The starting design was a 72-residue minibinder set against an Activator of Hsp90 ATPase-like protein from Hyphomicrobiales. Its first strand paired with a target strand, and its helix lay across the target's sheet.

Target sequence: MEVSAEVRWFWETDVPPELNDWFVNSSMHLFPPGGEELREDVYLHDPKQVELGVKARGEKPGLEVKGLVGRAGPLSEGAFHGEIEIWTKWTSRILTLPAATIVTSKARWLRKFDTGEGAPREIELNAKCKPVREDLPVRGCNVELTTIKTDDGKVAWTFGFEAFGKLDEVCEQLRAVAASMSARQPPDFGHPSLKSYPAWLAER

Starting design: DDFDFDFFNRFDFDDDDDSRFLEIRIGLDGLLRIRFKDDDGDVSYYDFDDDDDDDDIDDFFDDIFLYFFFLR

Co-folded model of the target and the binder:
Amino acid sequence: MEVSAEVRWFWETDVPPELNDWFVNSSMHLFPPGGEELREDVYLHDPKQVELGVKARGEKPGLEVKGLVGRAGPLSEGAFHGEIEIWTKWTSRILTLPAATIVTSKARWLRKFDTGEGAPREIELNAKCKPVREDLPVRGCNVELTTIKTDDGKVAWTFGFEAFGKLDEVCEQLRAVAASMSARQPPDFGHPSLKSYPAWLAER
Amino acid sequence: DDFDFDFFNRFDFDDDDDSRFLEIRIGLDGLLRIRFKDDDGDVSYYDFDDDDDDDDIDDFFDDIFLYFFFLR
């Protein structure tokens, strides 16, 4: 079982080209992001479960289940405003999804930070979103830009922070990475919907 | 250790007032505390700490989600 602090936003539009270009190509970044990673995620469709997400582990048997277990106060770091959520995740290798599903096609860009030693340090990733010259950090934060198409034809994009490691550190780590990303002069994100994947998926 | 901070949520699995539920509490002390209500209305309690094996915690949750998602 793993714990994380998370903040995520959804937009029910195509990703703005300026924002995509900033995330991928800005000269203010130390590294290009990992990706673009194409993936298909299959979720349990349960509109009553806005705080509990169930996702297949690709084509193999197994599930990931993710549950909201609390809120940890505001995020207000330059361009980034929201409420920090605390999530748990565990993996079943034996359970499979029931019949009612939503299929999502995703195109993902990822930035990853090591937060174990003072100020956040960005890690170089390859096209498969794996570190190029070091192991995965035990304490870190992901920054994700993803475009999504659902099997019912809806298009969206999402941006989010996910800090992992020690429960008593993850909120400060998320805030520090958000401040670092805000200092890279992102364009205006507009009027985002602050939502998790389960909450966004439940709106069908 | 001078500042404890607990997180808590409840997941209901039925549409009525007598819903089966799963409650999860995570403490900054590393404790994982679970309440679980079944079809018979019985409420059970489970505690895990940092010394518990992650595989044992995963097996426990496999049984819980088998119950909630597959047994009717």

On the binder's first strand, Phe8 hydrogen-bonded backbone to backbone with target Val69, while Phe7, Asn9 and Phe11 made side-chain contacts. From the helix, Phe61 and Phe65 rested on target Trp90, and Phe69 reached target Leu44 and Val54.

All structures and outcomes described here were computed, not measured. Each mutant was made from the working design, the best so far, and replaced it only if predicted to be better.

The first mutant combined Phe61 to Leu with Leu66 to Ala, and predicted affinity increased. Leu61 kept the helix against target Trp90, while Ala66 met target Ile94 instead of Leu95. Binder Asp58 also reached target Trp90, and binder Phe65 gained target Leu95. Smaller side chains may have let the helix settle better, though neither mutation was tested alone. Both entered the working design.

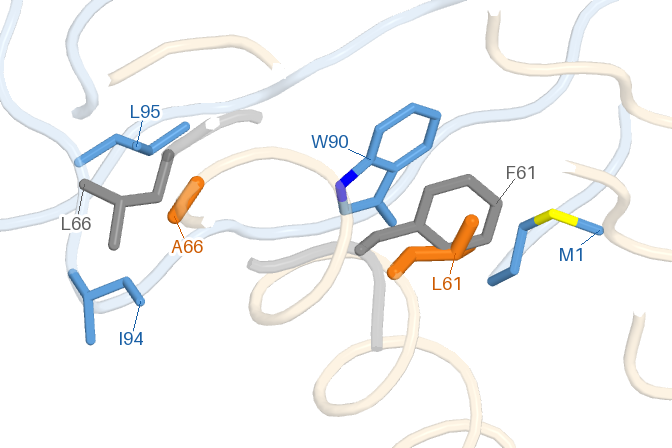
Phe61 to Leu and Leu66 to Ala near target Trp90, Ile94 and Leu95, with old side chains gray, new ones orange and target residues blue. These views use one predicted model apiece and draw its polar contacts as dashes; a bond that most other predictions lack is treated as absent in the text.

Gly27 to Asp with Asp62 to Ala left predicted affinity about the same. Position 27, on the second strand, only grazed target Leu167 either way. In the helix, Ala62 still touched target Ser92 but gave up hydrogen bonds to it and to the neighbouring backbone, suggesting that those bonds contributed little. Neither mutation was kept.

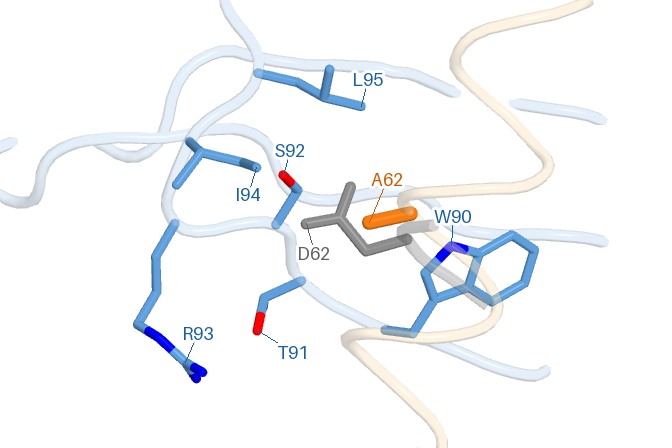
Asp62 to Ala beside target Ser92, Arg93 and Ile94.

With Asp59 to Gln and Ala66 to Leu, the modelled interface deteriorated. The helix lost the salt bridge from Asp59 to target Arg93, and the restored Leu66 moved from target Ile94 back to Leu95. Either the lost charge or the added bulk could have been responsible.

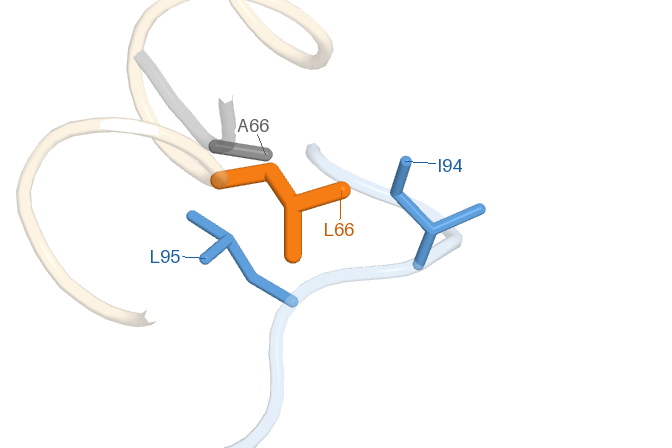
Ala66 to Leu beside target Ile94 and Leu95.

Pairing Phe7 to Tyr with Asp59 to Ala made no appreciable difference to the modelled interface, and the working design stayed. Tyrosine covered the same largely nonpolar patch as phenylalanine, including target Val69, Ile86 and Leu167. Ala59 lost the salt bridge to target Arg93 at no evident cost, which pointed to Leu66 as the likelier problem in the previous mutant.

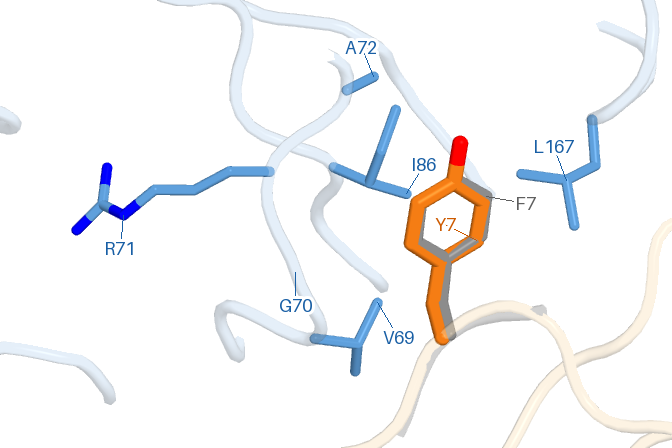
Phe7 to Tyr among target Val69, Ala72, Ile86 and Leu167.

A mutant carrying Phe13 to Val and Leu61 to Gln was far less likely to bind, by the model. Phe13 had reached from a loop to target Leu52, and Leu61 had lain against target Trp90. The mutant could not be placed reliably, so its contacts were unknown. Shrinking one hydrophobic side chain and making the other polar plausibly weakened both spots.

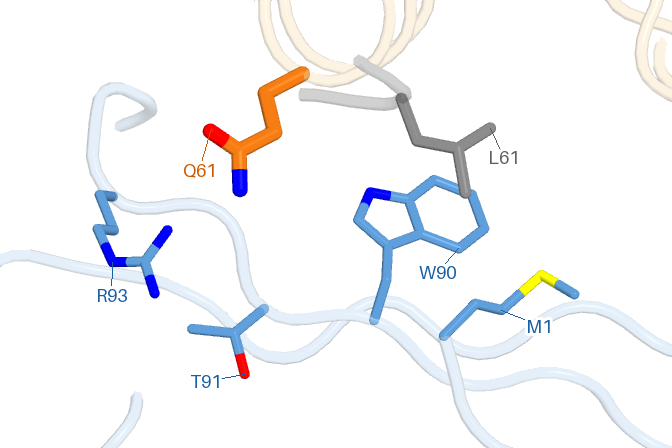
Leu61 to Gln, overlaid on the earlier design's pose, near target Met1 and Trp90.

Asp15 to Ser together with Leu32 to Phe decreased predicted affinity. In the loop, Asp15 had formed a salt bridge with target Lys48, which the neutral serine hardly reached. On the third strand, Phe32 touched target Met1 as leucine had, but binder Asp54 lost its backbone hydrogen bond to that residue. The cost could have come from either mutation.

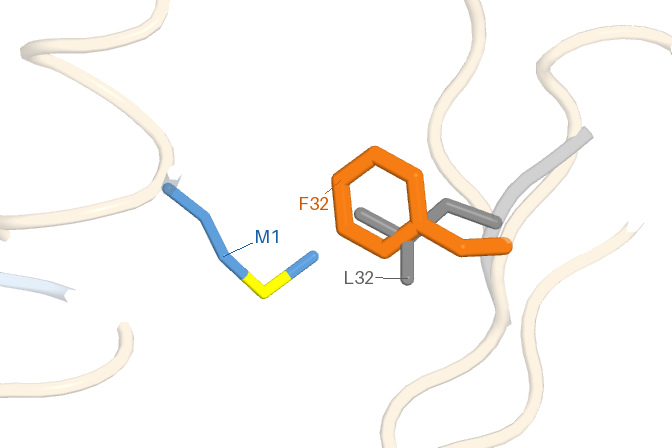
Leu32 to Phe next to target Met1.

After Asp59 to Thr and Ala66 to Ile, predicted affinity decreased sharply, and no dependable pose emerged. Since alanine had been tolerated at 59, suspicion fell on position 66, which had faced target Ile94. Isoleucine is bulkier than alanine and, like threonine, branches close to the backbone, so both mutations may also have strained the helix.

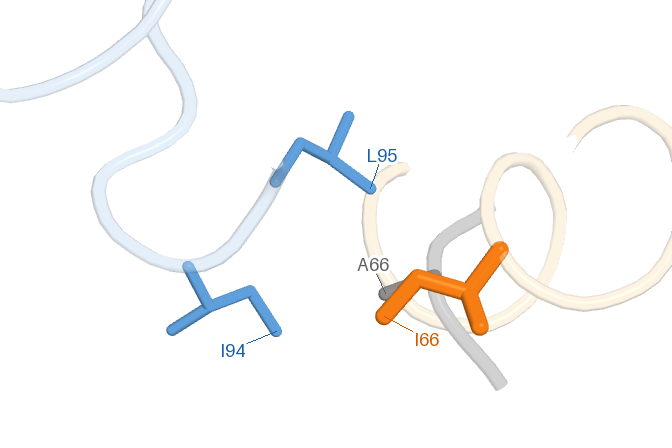
Ala66 to Ile with target Ile94 and Leu95.

Ile24 to Met and Asp62 to Glu came next, and the modelled interface deteriorated. On the second strand, Met24 stayed on target Val69 but traded target Trp90 for Thr88. Glu62 kept the hydrogen bond to target Ser92 and extended to target Leu95, which binder Phe65 no longer touched. The longer, more flexible side chains may have disturbed the existing fit.

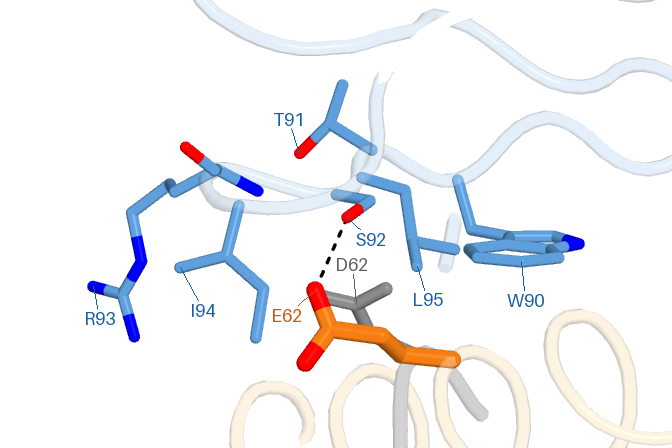
Asp62 to Glu alongside target Ser92, Ile94 and Leu95.

Phe8 to Ser plus Phe70 to Gln made the design more likely to bind, by the model. Position 8 paired with target Val69 through its backbone, which serine preserved. Gln70, just past the helix, let go of target Leu44 and Leu95, while binder Phe69 gained target Leu52 and Val54. Removing one ring may have helped its neighbour settle. Both mutations joined the working design.

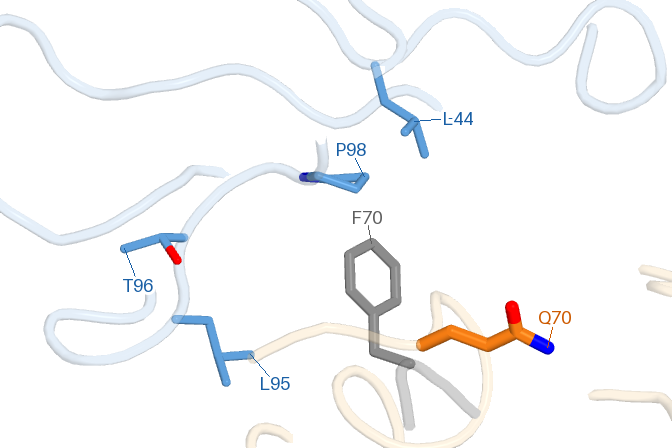
Phe70 to Gln near target Leu44, Leu95 and Thr96.

When Asn9 to Leu was combined with Ile24 to Tyr, the modelled interface deteriorated badly. Leu9 still lay against the target but could not replace asparagine's hydrogen bonds to target Glu51 and the backbone of target Leu68. Tyr24 left target Val69 and only brushed target Trp90. Binder Phe11 and Asp12 also lost contacts, suggesting that the first strand had loosened.

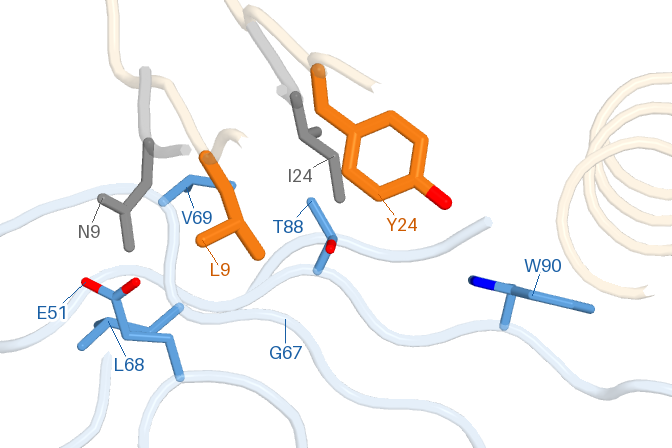
Asn9 to Leu and Ile24 to Tyr with target Glu51, Leu68, Val69 and Trp90.

Phe7 to Thr with Phe11 to Gln brought a large decrease in predicted affinity. Phe7 had covered the patch around target Ile86, and Phe11 had rested on target Glu51, Leu52 and Gly67. The new arrangement was uncertain, but smaller polar side chains probably could not bury these surfaces as flat rings did.

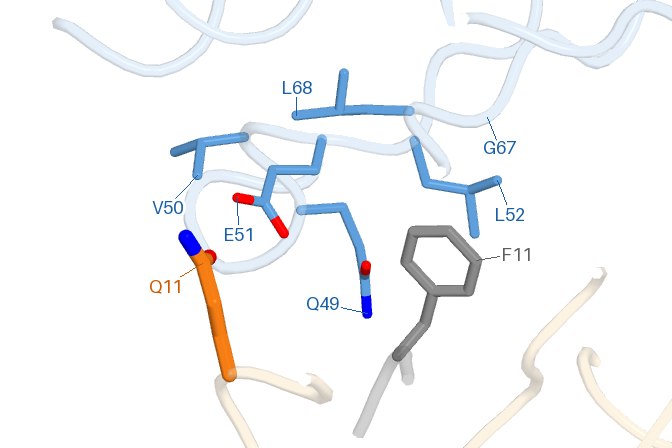
Phe11 to Gln, overlaid on the earlier design's pose, near target Glu51, Leu52 and Gly67.

The mutant with Phe11 to Ala and Phe69 to Leu was much less likely to bind, by the model, which found no convincing placement for it. Alanine would leave the surface over target Gly67 uncovered. Leucine might not span target Leu44, Leu52, Val54 and Val65 as Phe69 had. The two effects could not be separated.

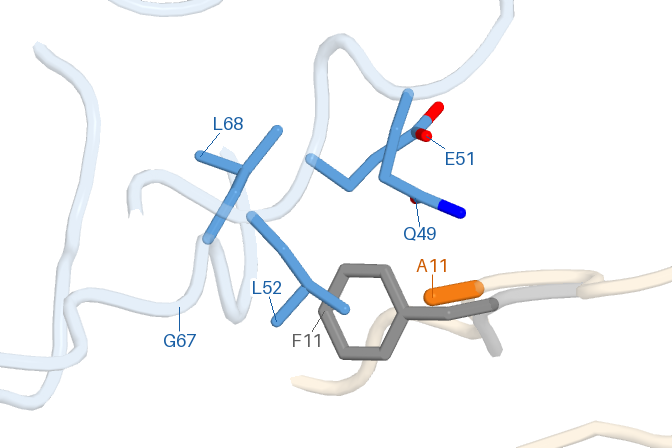
Phe11 to Ala with target Glu51, Leu52 and Gly67.

For Phe13 to Thr with Leu32 to Val, predicted affinity decreased. Thr13 lost both the contact with target Leu52 and a backbone hydrogen bond to target Lys48, and scarcely reached target Gln49. Val32 still met target Met1, so the missing loop ring seemed the likelier cause.

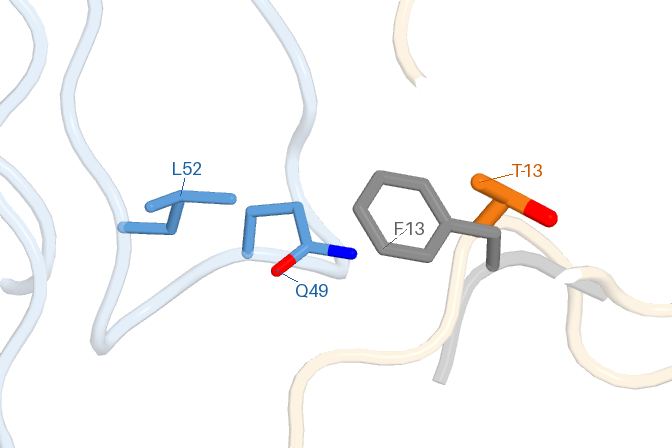
Phe13 to Thr near target Gln49 and Leu52.

Asn9 to Lys and Phe11 to Arg caused the modelled interface to deteriorate severely, leaving no trustworthy pose. Both positions had touched target Glu51, but positive charge near that acid apparently could not make up for asparagine's hydrogen bonds and the ring's nonpolar contact.

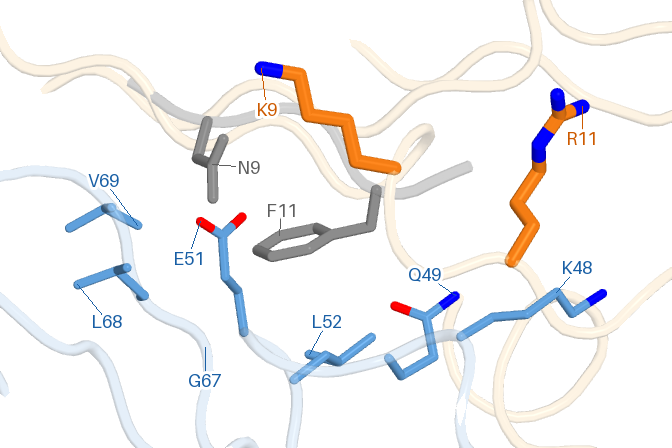
Asn9 to Lys and Phe11 to Arg, overlaid on the earlier design's pose, near target Glu51, Leu52 and Leu68.

With Leu28 to Ile and Phe65 to Asn, binding became far less likely by the model. Leu28 had touched target Leu167 and Asp168, and Phe65 had sat on target Val65 and Trp90. No reliable new contacts were available, but a small polar amide on that hydrophobic surface was probably more disruptive than exchanging leucine for its isomer.

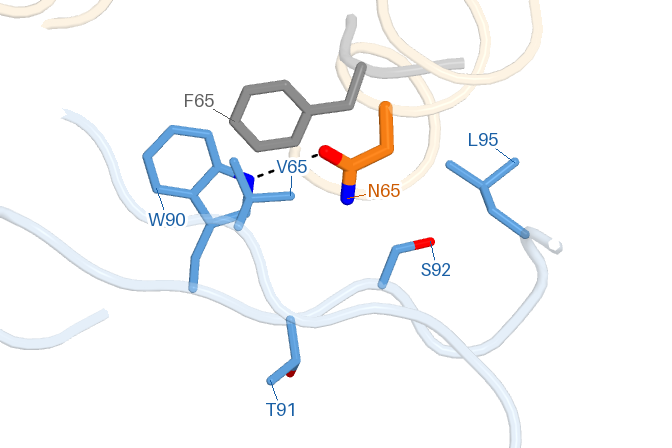
Phe65 to Asn with target Val65, Trp90 and Leu95.

Phe7 to Tyr alongside Ile26 to Pro decreased predicted affinity steeply, and the binder's position was unresolved. Ile26 had contacted target Val69, Thr88 and Leu167. Tyr7 had been tolerated earlier, so proline was the likely cause: it lacks a backbone hydrogen-bond donor and could have distorted the second strand.

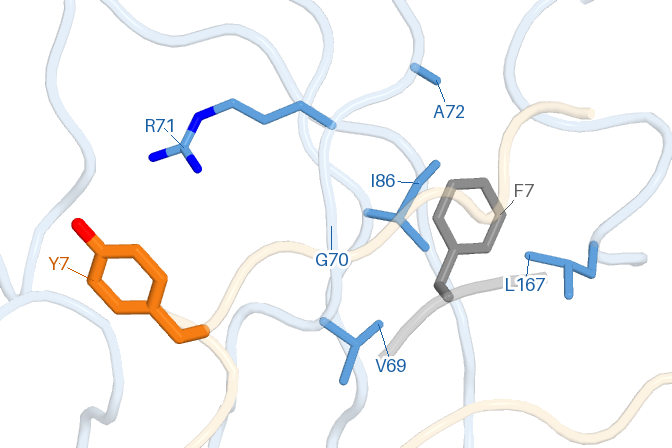
Phe7 to Tyr, overlaid on the earlier design's pose, among target Val69, Ile86 and Leu167.

Phe7 to Tyr alongside Ile26 to Val improved the modelled interface. Tyr7 kept the ring's contacts except target Ala72, while Val26 only skimmed isoleucine's former partners. Elsewhere, binder Asp6 reached target Leu167, binder Asp58 hydrogen-bonded to target Trp90, and binder Arg72 paired backbones with target Thr96. The contacts at the mutated sites did not explain the gain, though a smaller, strand-friendly residue may have allowed a shift in seating. Both mutations were kept.

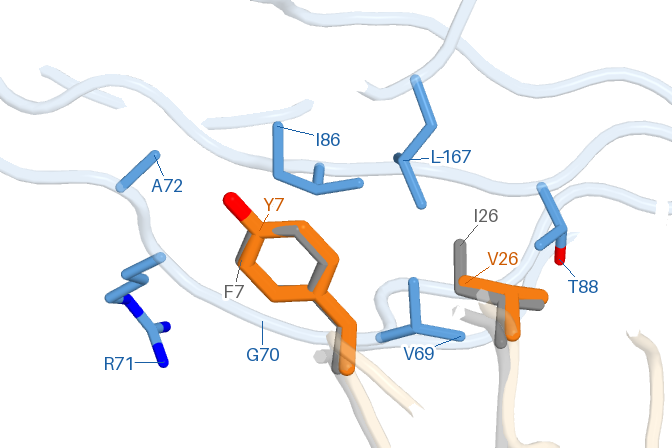
Phe7 to Tyr and Ile26 to Val with target Val69, Ile86, Thr88 and Leu167.

That mutant was the best overall, with predicted affinity far above the starting design's and a confidently modelled interface. It carried Phe7 to Tyr, Phe8 to Ser, Ile26 to Val, Phe61 to Leu, Leu66 to Ala and Phe70 to Gln.

Final design: DDFDFDYSNRFDFDDDDDSRFLEIRVGLDGLLRIRFKDDDGDVSYYDFDDDDDDDDIDDFLDDIFAYFFQLR

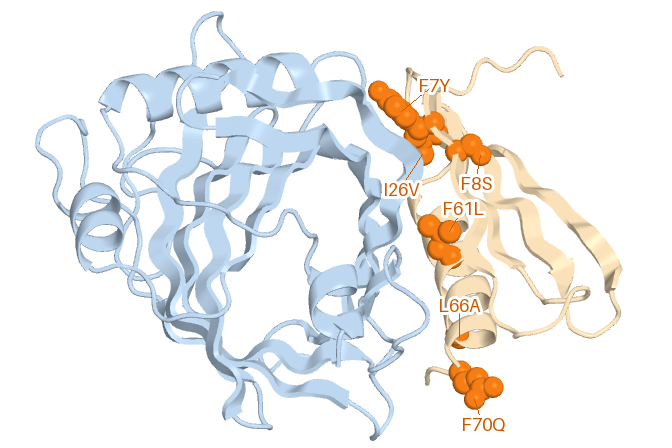
The final complex, with the target pale blue, the binder pale orange and side chains that differ from the start as orange spheres.

Although paired mutations left individual roles inferred, the predictions favored a binder strand paired with target Val69 and a helix presenting a hydrophobic face around target Trp90. Along that strand and its loop, they favored an aromatic ring at binder position 7, hydrogen-bonding asparagine at 9, and phenylalanines at 11 and 13 against target Leu52. The second strand did best with aliphatic Ile24, Val26 and Leu28, and the helix with Leu61, aromatic Phe65 and Phe69, and a small Ala66. Binder positions 8 and 70 could be polar. The predictions disfavored removing the rings at 11, 13 or 65, placing polar residues at 61 or 65, adding bulk at 66, lengthening the side chain at 24, and putting proline in the second strand.